Swapping residues in a minibinder against acylphosphatase

The target is a bacterial acylphosphatase: MNVDAFEVRVRGRVHGVCFRASTRRAAPELGLVGWVRDEADGSVAMHVHGPPGALEQFQAWTHRGPPGARVDTVEVASVAVESRLETFEVRR

The starting minibinder: QIPNSNTVTFRNMAELKAYIRQMKRFAREHGDDELARQLEEFERQVPDDDANFLGNVLAFAPLYVRFRRFVRRLQ

Structure prediction before any mutation:
């Protein structure tokens, strides 16, 4: 049974405090599982999965928008779900 | 032409929309008209400007996952 997730990496003048906090607050309410992390190179990475309904609500939430920082690039990857994730967490 | 990589990078909405057009063509060429319709609807709904670029890429990501799943089935 293939259960897929996506990972996103954001580069730019994005200090991750607001983006990380907003995603951490929103993701559990939307039923999403995964993590968000500041990377040593200054980017912010996140790993997201959830049932189809939660992913659709995530899509709607992003249209109302996490606050925009000065974003240079956004990378999207289709990846396998990380097993044993039951919540959405901030990682260090 | 669609790369075999499961990763894609965008710098702005123009690049996102250009990639969506490639995805639509690929889906139509390989017989998944429903995926092509979903890509078309998404492209129509998002604006051309970069005001909410990050948010629009995040909204795109689930559709990218579905697209990569389709590509894997063909291989």
């Amino acid at each position: 049974m293939n259960v897929d997730a996506f990972e996103v990496r954001v580069r730019g003048r994005v200090h991750g405090v607001c983006f990380r906090a907003s995603t951490r607050r929103a993701a559990p309410e939307l039923g999403l599982v995964g993590w968000v992390r500041d990377e040593a190179d200054g980017s912010v990475a996140m790993h997201v999965h959830g049932p189809p309904g939660a992913l659709e609500q995530f899509q709607a939430w992003t249209h109302r928008g996490p606050p925009g920082a000065r974003v240079d690039t956004v990378e999207v990857a289709s990846v396998a779900v990380e097993s044993r994730l039951e919540t959405f967490e901030v990682r260090r | 032409q669609i790369p075999n990589s499961n990763t894609v990078t965008f710098r702005n909405m123009a690049e996102l929309k250009a990639y969506i057009r490639q995805m639509k063509r690929f889906a139509r060429e390989h017989g998944d008209d429903e995926l092509a319709r979903q890509l078309e609807e998404f492209e129509r709904q998002v604006p051309d400007d970069d005001a909410n670029f990050l948010g629009n890429v995040l909204a795109f990501a689930p559709l990218y996952v579905r697209f990569r799943r389709f590509v894997r089935r063909l291989q």

All structures and outcomes here come from prediction rather than measurement, and real binding may differ.

1. We begin with A59L, in the binder's third helix, where Ala59 rests against the target's Gln59 and hydrogen-bonds to it through the backbone. The swap is predicted to be tolerated, with no real gain. Leucine reaches the target's Glu56 as well as Gln59, but that backbone bond goes, as does the one from binder Gly55 to target Thr62. Gains and losses seem to cancel, and we keep the starting sequence.

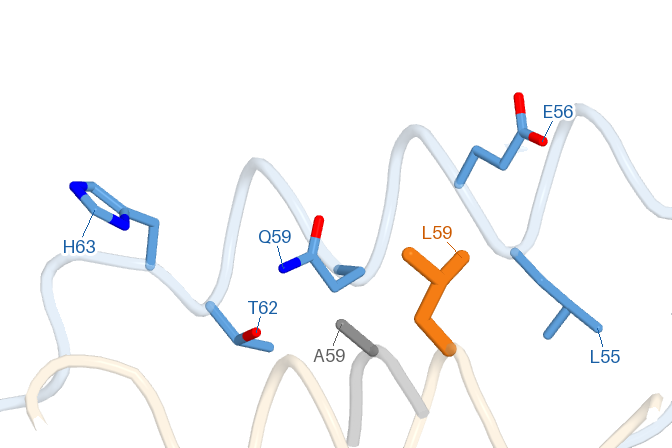
A59L beside target Glu56, Gln59 and Thr62, with the old side chain gray, the new one orange and target residues blue. Each close-up shows one of several predicted models, with close polar atoms joined by dashes; the discussion ignores those that don't recur across predictions.

2. A59G removes the methyl group that leans on the target's Gln59. This comes out ahead in the prediction and becomes the working design. Glycine gives up the packing but keeps the backbone hydrogen bond, probably letting the two helices sit together more comfortably.

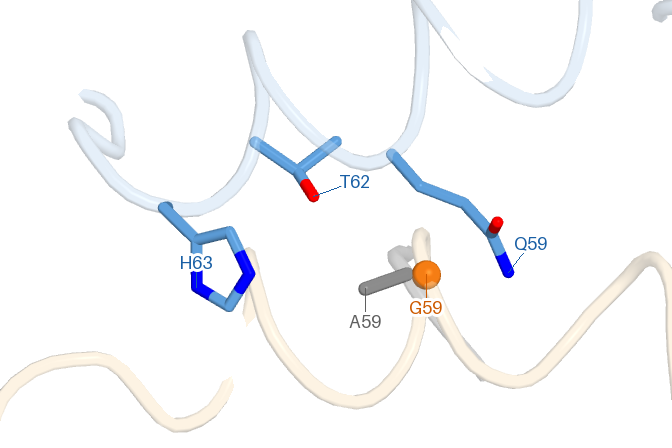
A59G with target Gln59, Thr62 and His63.

3. Next is A61H, at a small helix residue lying against the target's Phe6. It is predicted to be severely damaging, and the binder no longer has a reliable placement. We have no new contacts to read, but an imidazole ring may simply be too bulky and polar for this spot.

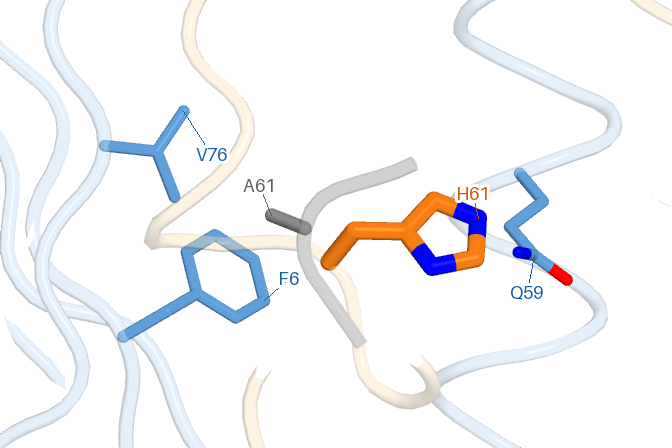
A61H laid onto the earlier design's pose, with target Phe6, Gln59 and Val76.

4. F53R replaces a ring, near the start of the same helix, that covers the target's Val71 and Val74. The prediction comes out about level, so phenylalanine stays. Arginine loses that packing and approaches the like charge of target Arg70. Binder Asn52, however, trades its hydrogen bond with target Thr62 for backbone bonding with Val71, which may compensate.

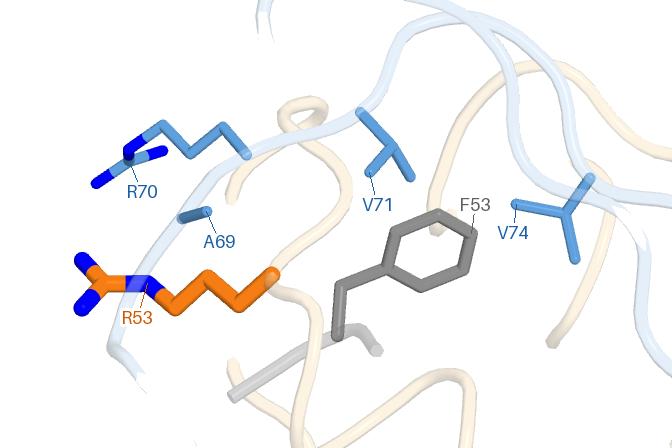
F53R with target Arg70, Val71 and Val74.

5. V57A trims a helix residue that touches Val74, on the target's edge strand. The swap is predicted to be advantageous and joins Gly59 in the working design. Alanine still reaches Val74, while binder Leu54 no longer does. Perhaps the branched valine crowds this spot, though the contacts alone don't explain the gain.

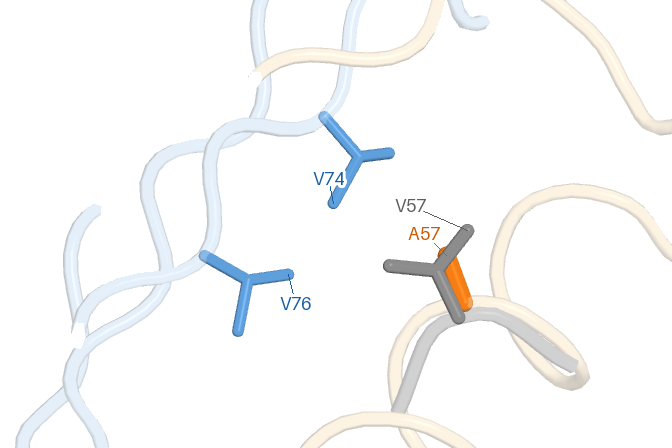
V57A with target Val74 and Val76.

6. Now take L58R. The binder's Leu58 nestles among the target's Val8, Phe19, Phe58 and Thr62. This variant comes out far behind in the prediction. Arginine still touches Phe19 and Thr62, reaches Met46 and hydrogen-bonds to Thr23, but leaves Val8 and Phe58. That bond probably cannot repay the cost of burying a charge in a greasy pocket.

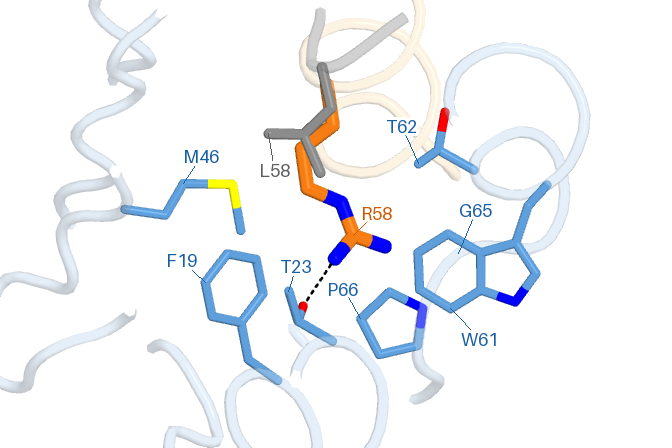
L58R with target Phe19, Thr23, Met46 and Thr62.

7. L63I reshapes a helix residue that only grazes the target's Gln59. It is predicted to be tolerated and no more, so we leave it aside. Isoleucine makes no lasting contact with the target, but there seems to be little here to lose.

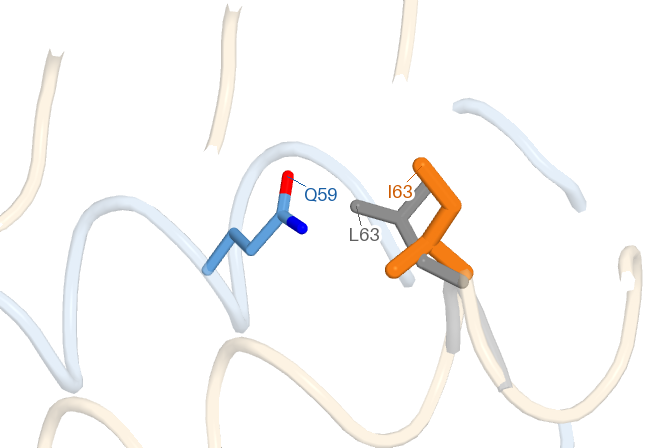
L63I with target Gln59.

8. R69E reverses a charge late in the helix, where Arg69 forms a salt bridge with target Asp4 and both touches and hydrogen-bonds to Asn2. The predicted effect is neutral, and the working design stands. Glutamate merely brushes Asn2. These peripheral polar contacts may be worth little, especially with binder Arg72 still paired with Asp4.

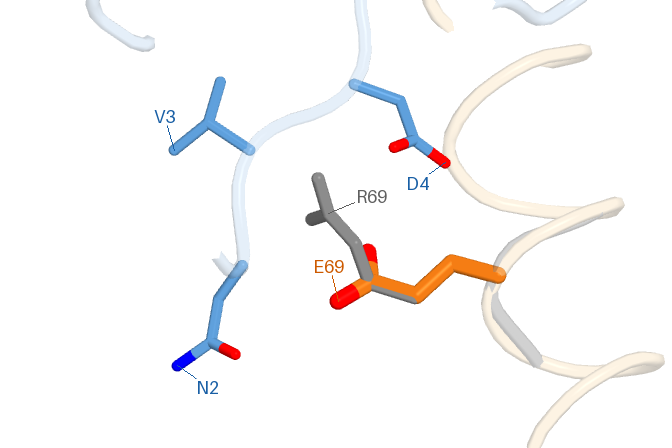
R69E with target Asn2, Val3 and Asp4.

9. G59A restores the original methyl group, now alongside Ala57, where glycine offers only its backbone bond to target Gln59. The swap comes out behind in the prediction. Alanine keeps the bond and presses on the target's Gln59 and His63, while binder Asn52 loses its bond to target Thr62. As in round 2, the methyl seems to get in the way.

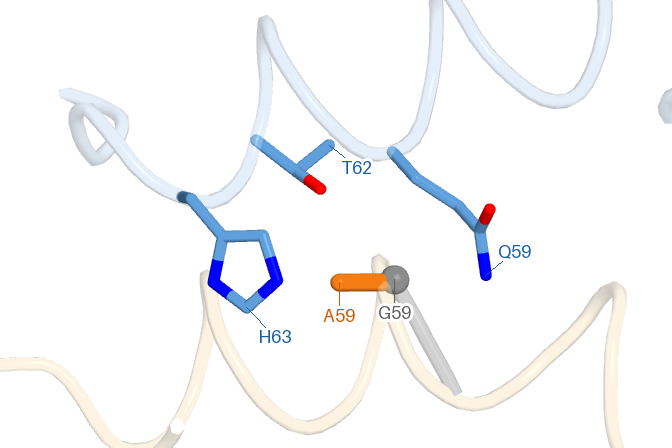
G59A with target Gln59, Thr62 and His63.

10. With L63N we put a polar group in place of the leucine that skims target Gln59. The prediction is essentially unchanged, and the swap is not kept. Asparagine makes the same faint contact, suggesting that this position need not be hydrophobic.

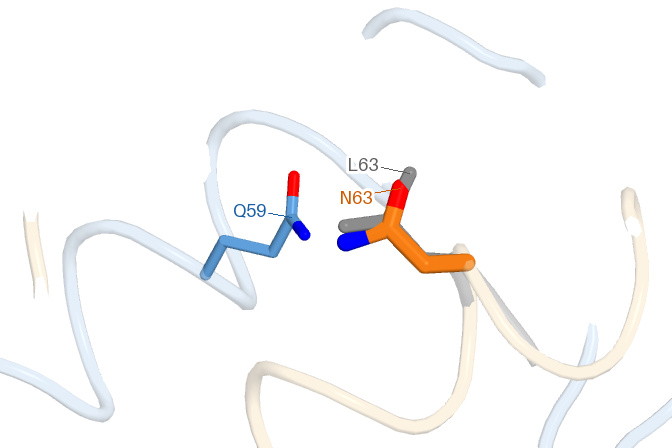
L63N with target Gln59.

11. P62R replaces a proline within the helix that sits against the target's Phe6 and Leu55. This is predicted to be damaging. Arginine holds on to Leu55 and hydrogen-bonds to target Gln59, but Phe6 is lost, along with binder Gly59's backbone bond. A compact, nonpolar ring likely suits this patch better than a long, charged chain.

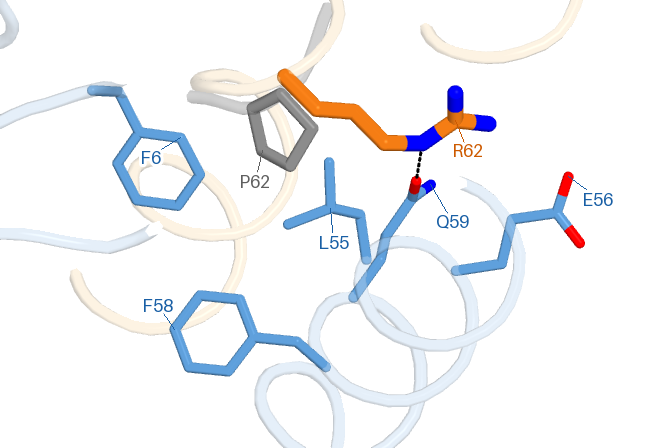
P62R with target Phe6, Leu55 and Gln59.

12. F53M offers a flexible hydrophobic chain in place of the ring on target Val71 and Val74. In the prediction it falls far behind. Methionine touches both valines, yet the binder's first strand changes its contacts: Thr7 and Thr9 lose the target's Thr73, Glu75 and Ala77, while Phe10 gains packing on Val74. The cost may lie in this disturbed strand pairing.

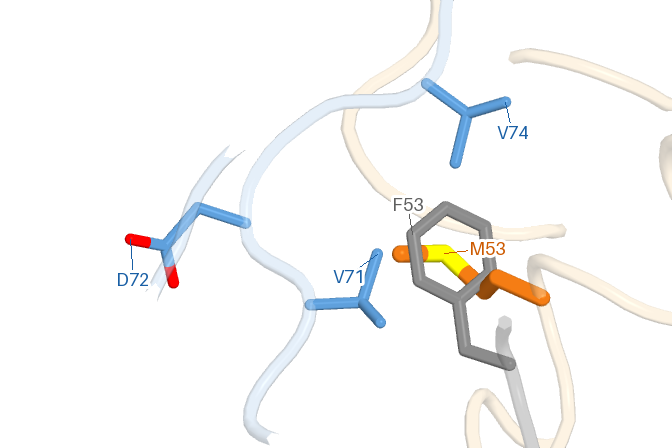
F53M with target Val71, Asp72 and Val74.

13. F53S exchanges that same valine-covering ring for a small hydroxyl side chain. Here too the swap is predicted to be heavily damaging. Serine scarcely reaches target Ala69 and Val71, and binder Thr7 and Thr9 lose the same partners. Phenylalanine may help steady the strand pairing, but arginine was tolerated while Val57 was present, so we cannot say a ring is always required.

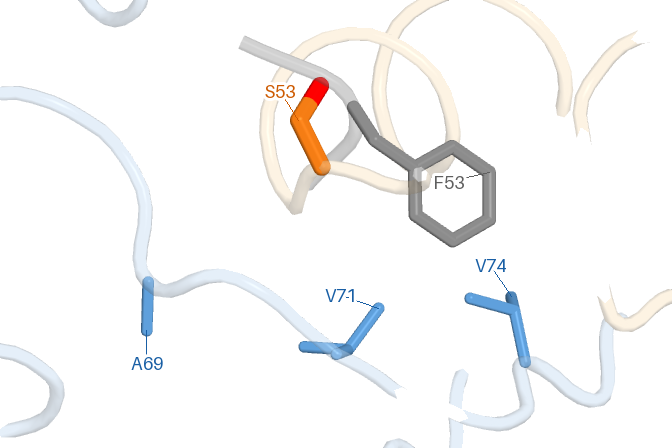
F53S with target Ala69, Val71 and Val74.

14. L63F enlarges the leucine that lightly meets target Gln59. It is predicted to be tolerated, without benefit, and leucine remains. The ring adds nothing beyond the same glancing touch, so this position appears to lie outside the main interface.

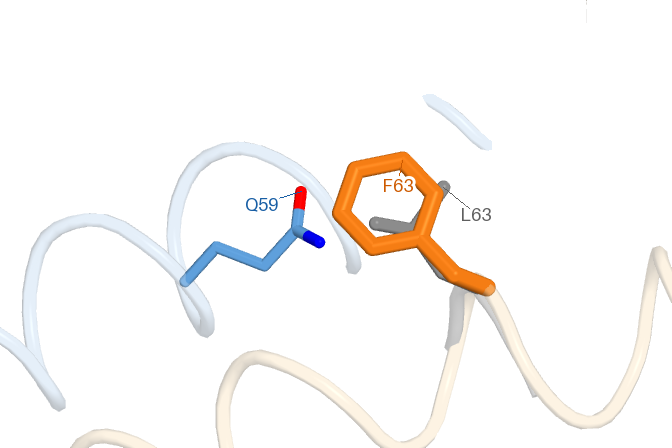
L63F with target Gln59.

15. G59S adds a small polar side chain at the glycine whose backbone bonds to target Gln59. The variant comes out behind in the prediction. Serine touches the target's Gln59 and His63 and makes backbone hydrogen bonds with Gln59 and Thr62, but binder Asn52 and Gly55 both lose their bonds to Thr62. Again, a side chain here seems to upset the fit between the helices.

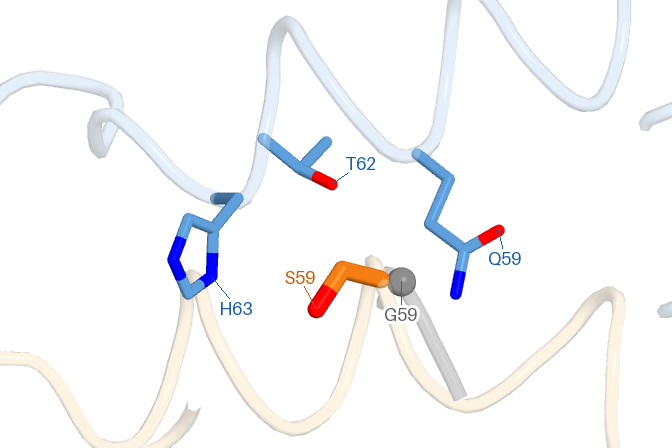
G59S with target Gln59, Thr62 and His63.

16. F60R replaces a helix phenylalanine that only just reaches the target's Val76. It is predicted to be severely damaging, leaving no dependable binding arrangement. So slight a contact doesn't explain this, and the ring may instead support the binder's own fold.

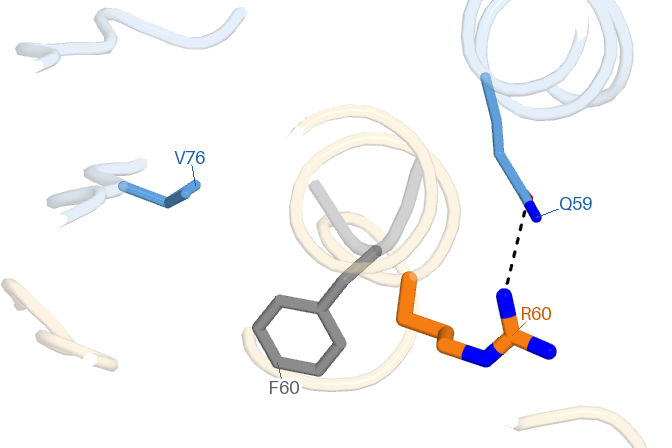
F60R with target Gln59 and Val76.

The best design carries V57A+A59G and comes out far ahead of the start in the prediction, with a confidently modelled interface: QIPNSNTVTFRNMAELKAYIRQMKRFAREHGDDELARQLEEFERQVPDDDANFLGNALGFAPLYVRFRRFVRRLQ

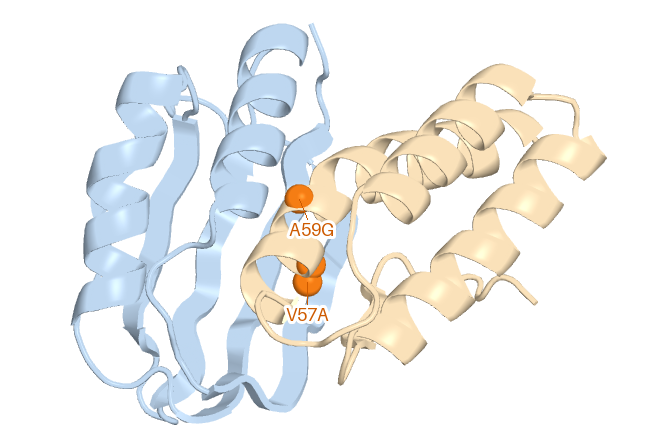
The final complex, with the target pale blue, the binder pale orange and side chains that differ from the start as orange spheres.

So what does this target want? The predictions favor a binder that pairs a strand with the target's edge strand and lays a helix across the hydrophobic surface beside it. Binder Asn6, Val8 and Phe10, never swapped here, make backbone bonds with target Ser78, Val76 and Val74. On the helix, Leu54 and Leu58 supply nonpolar packing around target Phe19, Phe53 covers target Val71 and Val74, and compact Ala61 and Pro62 meet target Phe6.

Where the fit is close, the predictions favor small residues: alanine at binder position 57, and glycine at 59, facing the target helix that carries Gln59 and Thr62. They argue against arginine at 58, 60 or 62, histidine at 61, and methionine or serine at 53. Position 63 accepts varied side chains, and 69 even a charge reversal. In these models, extra contacts are no guarantee of progress, and both gains come from making a side chain smaller.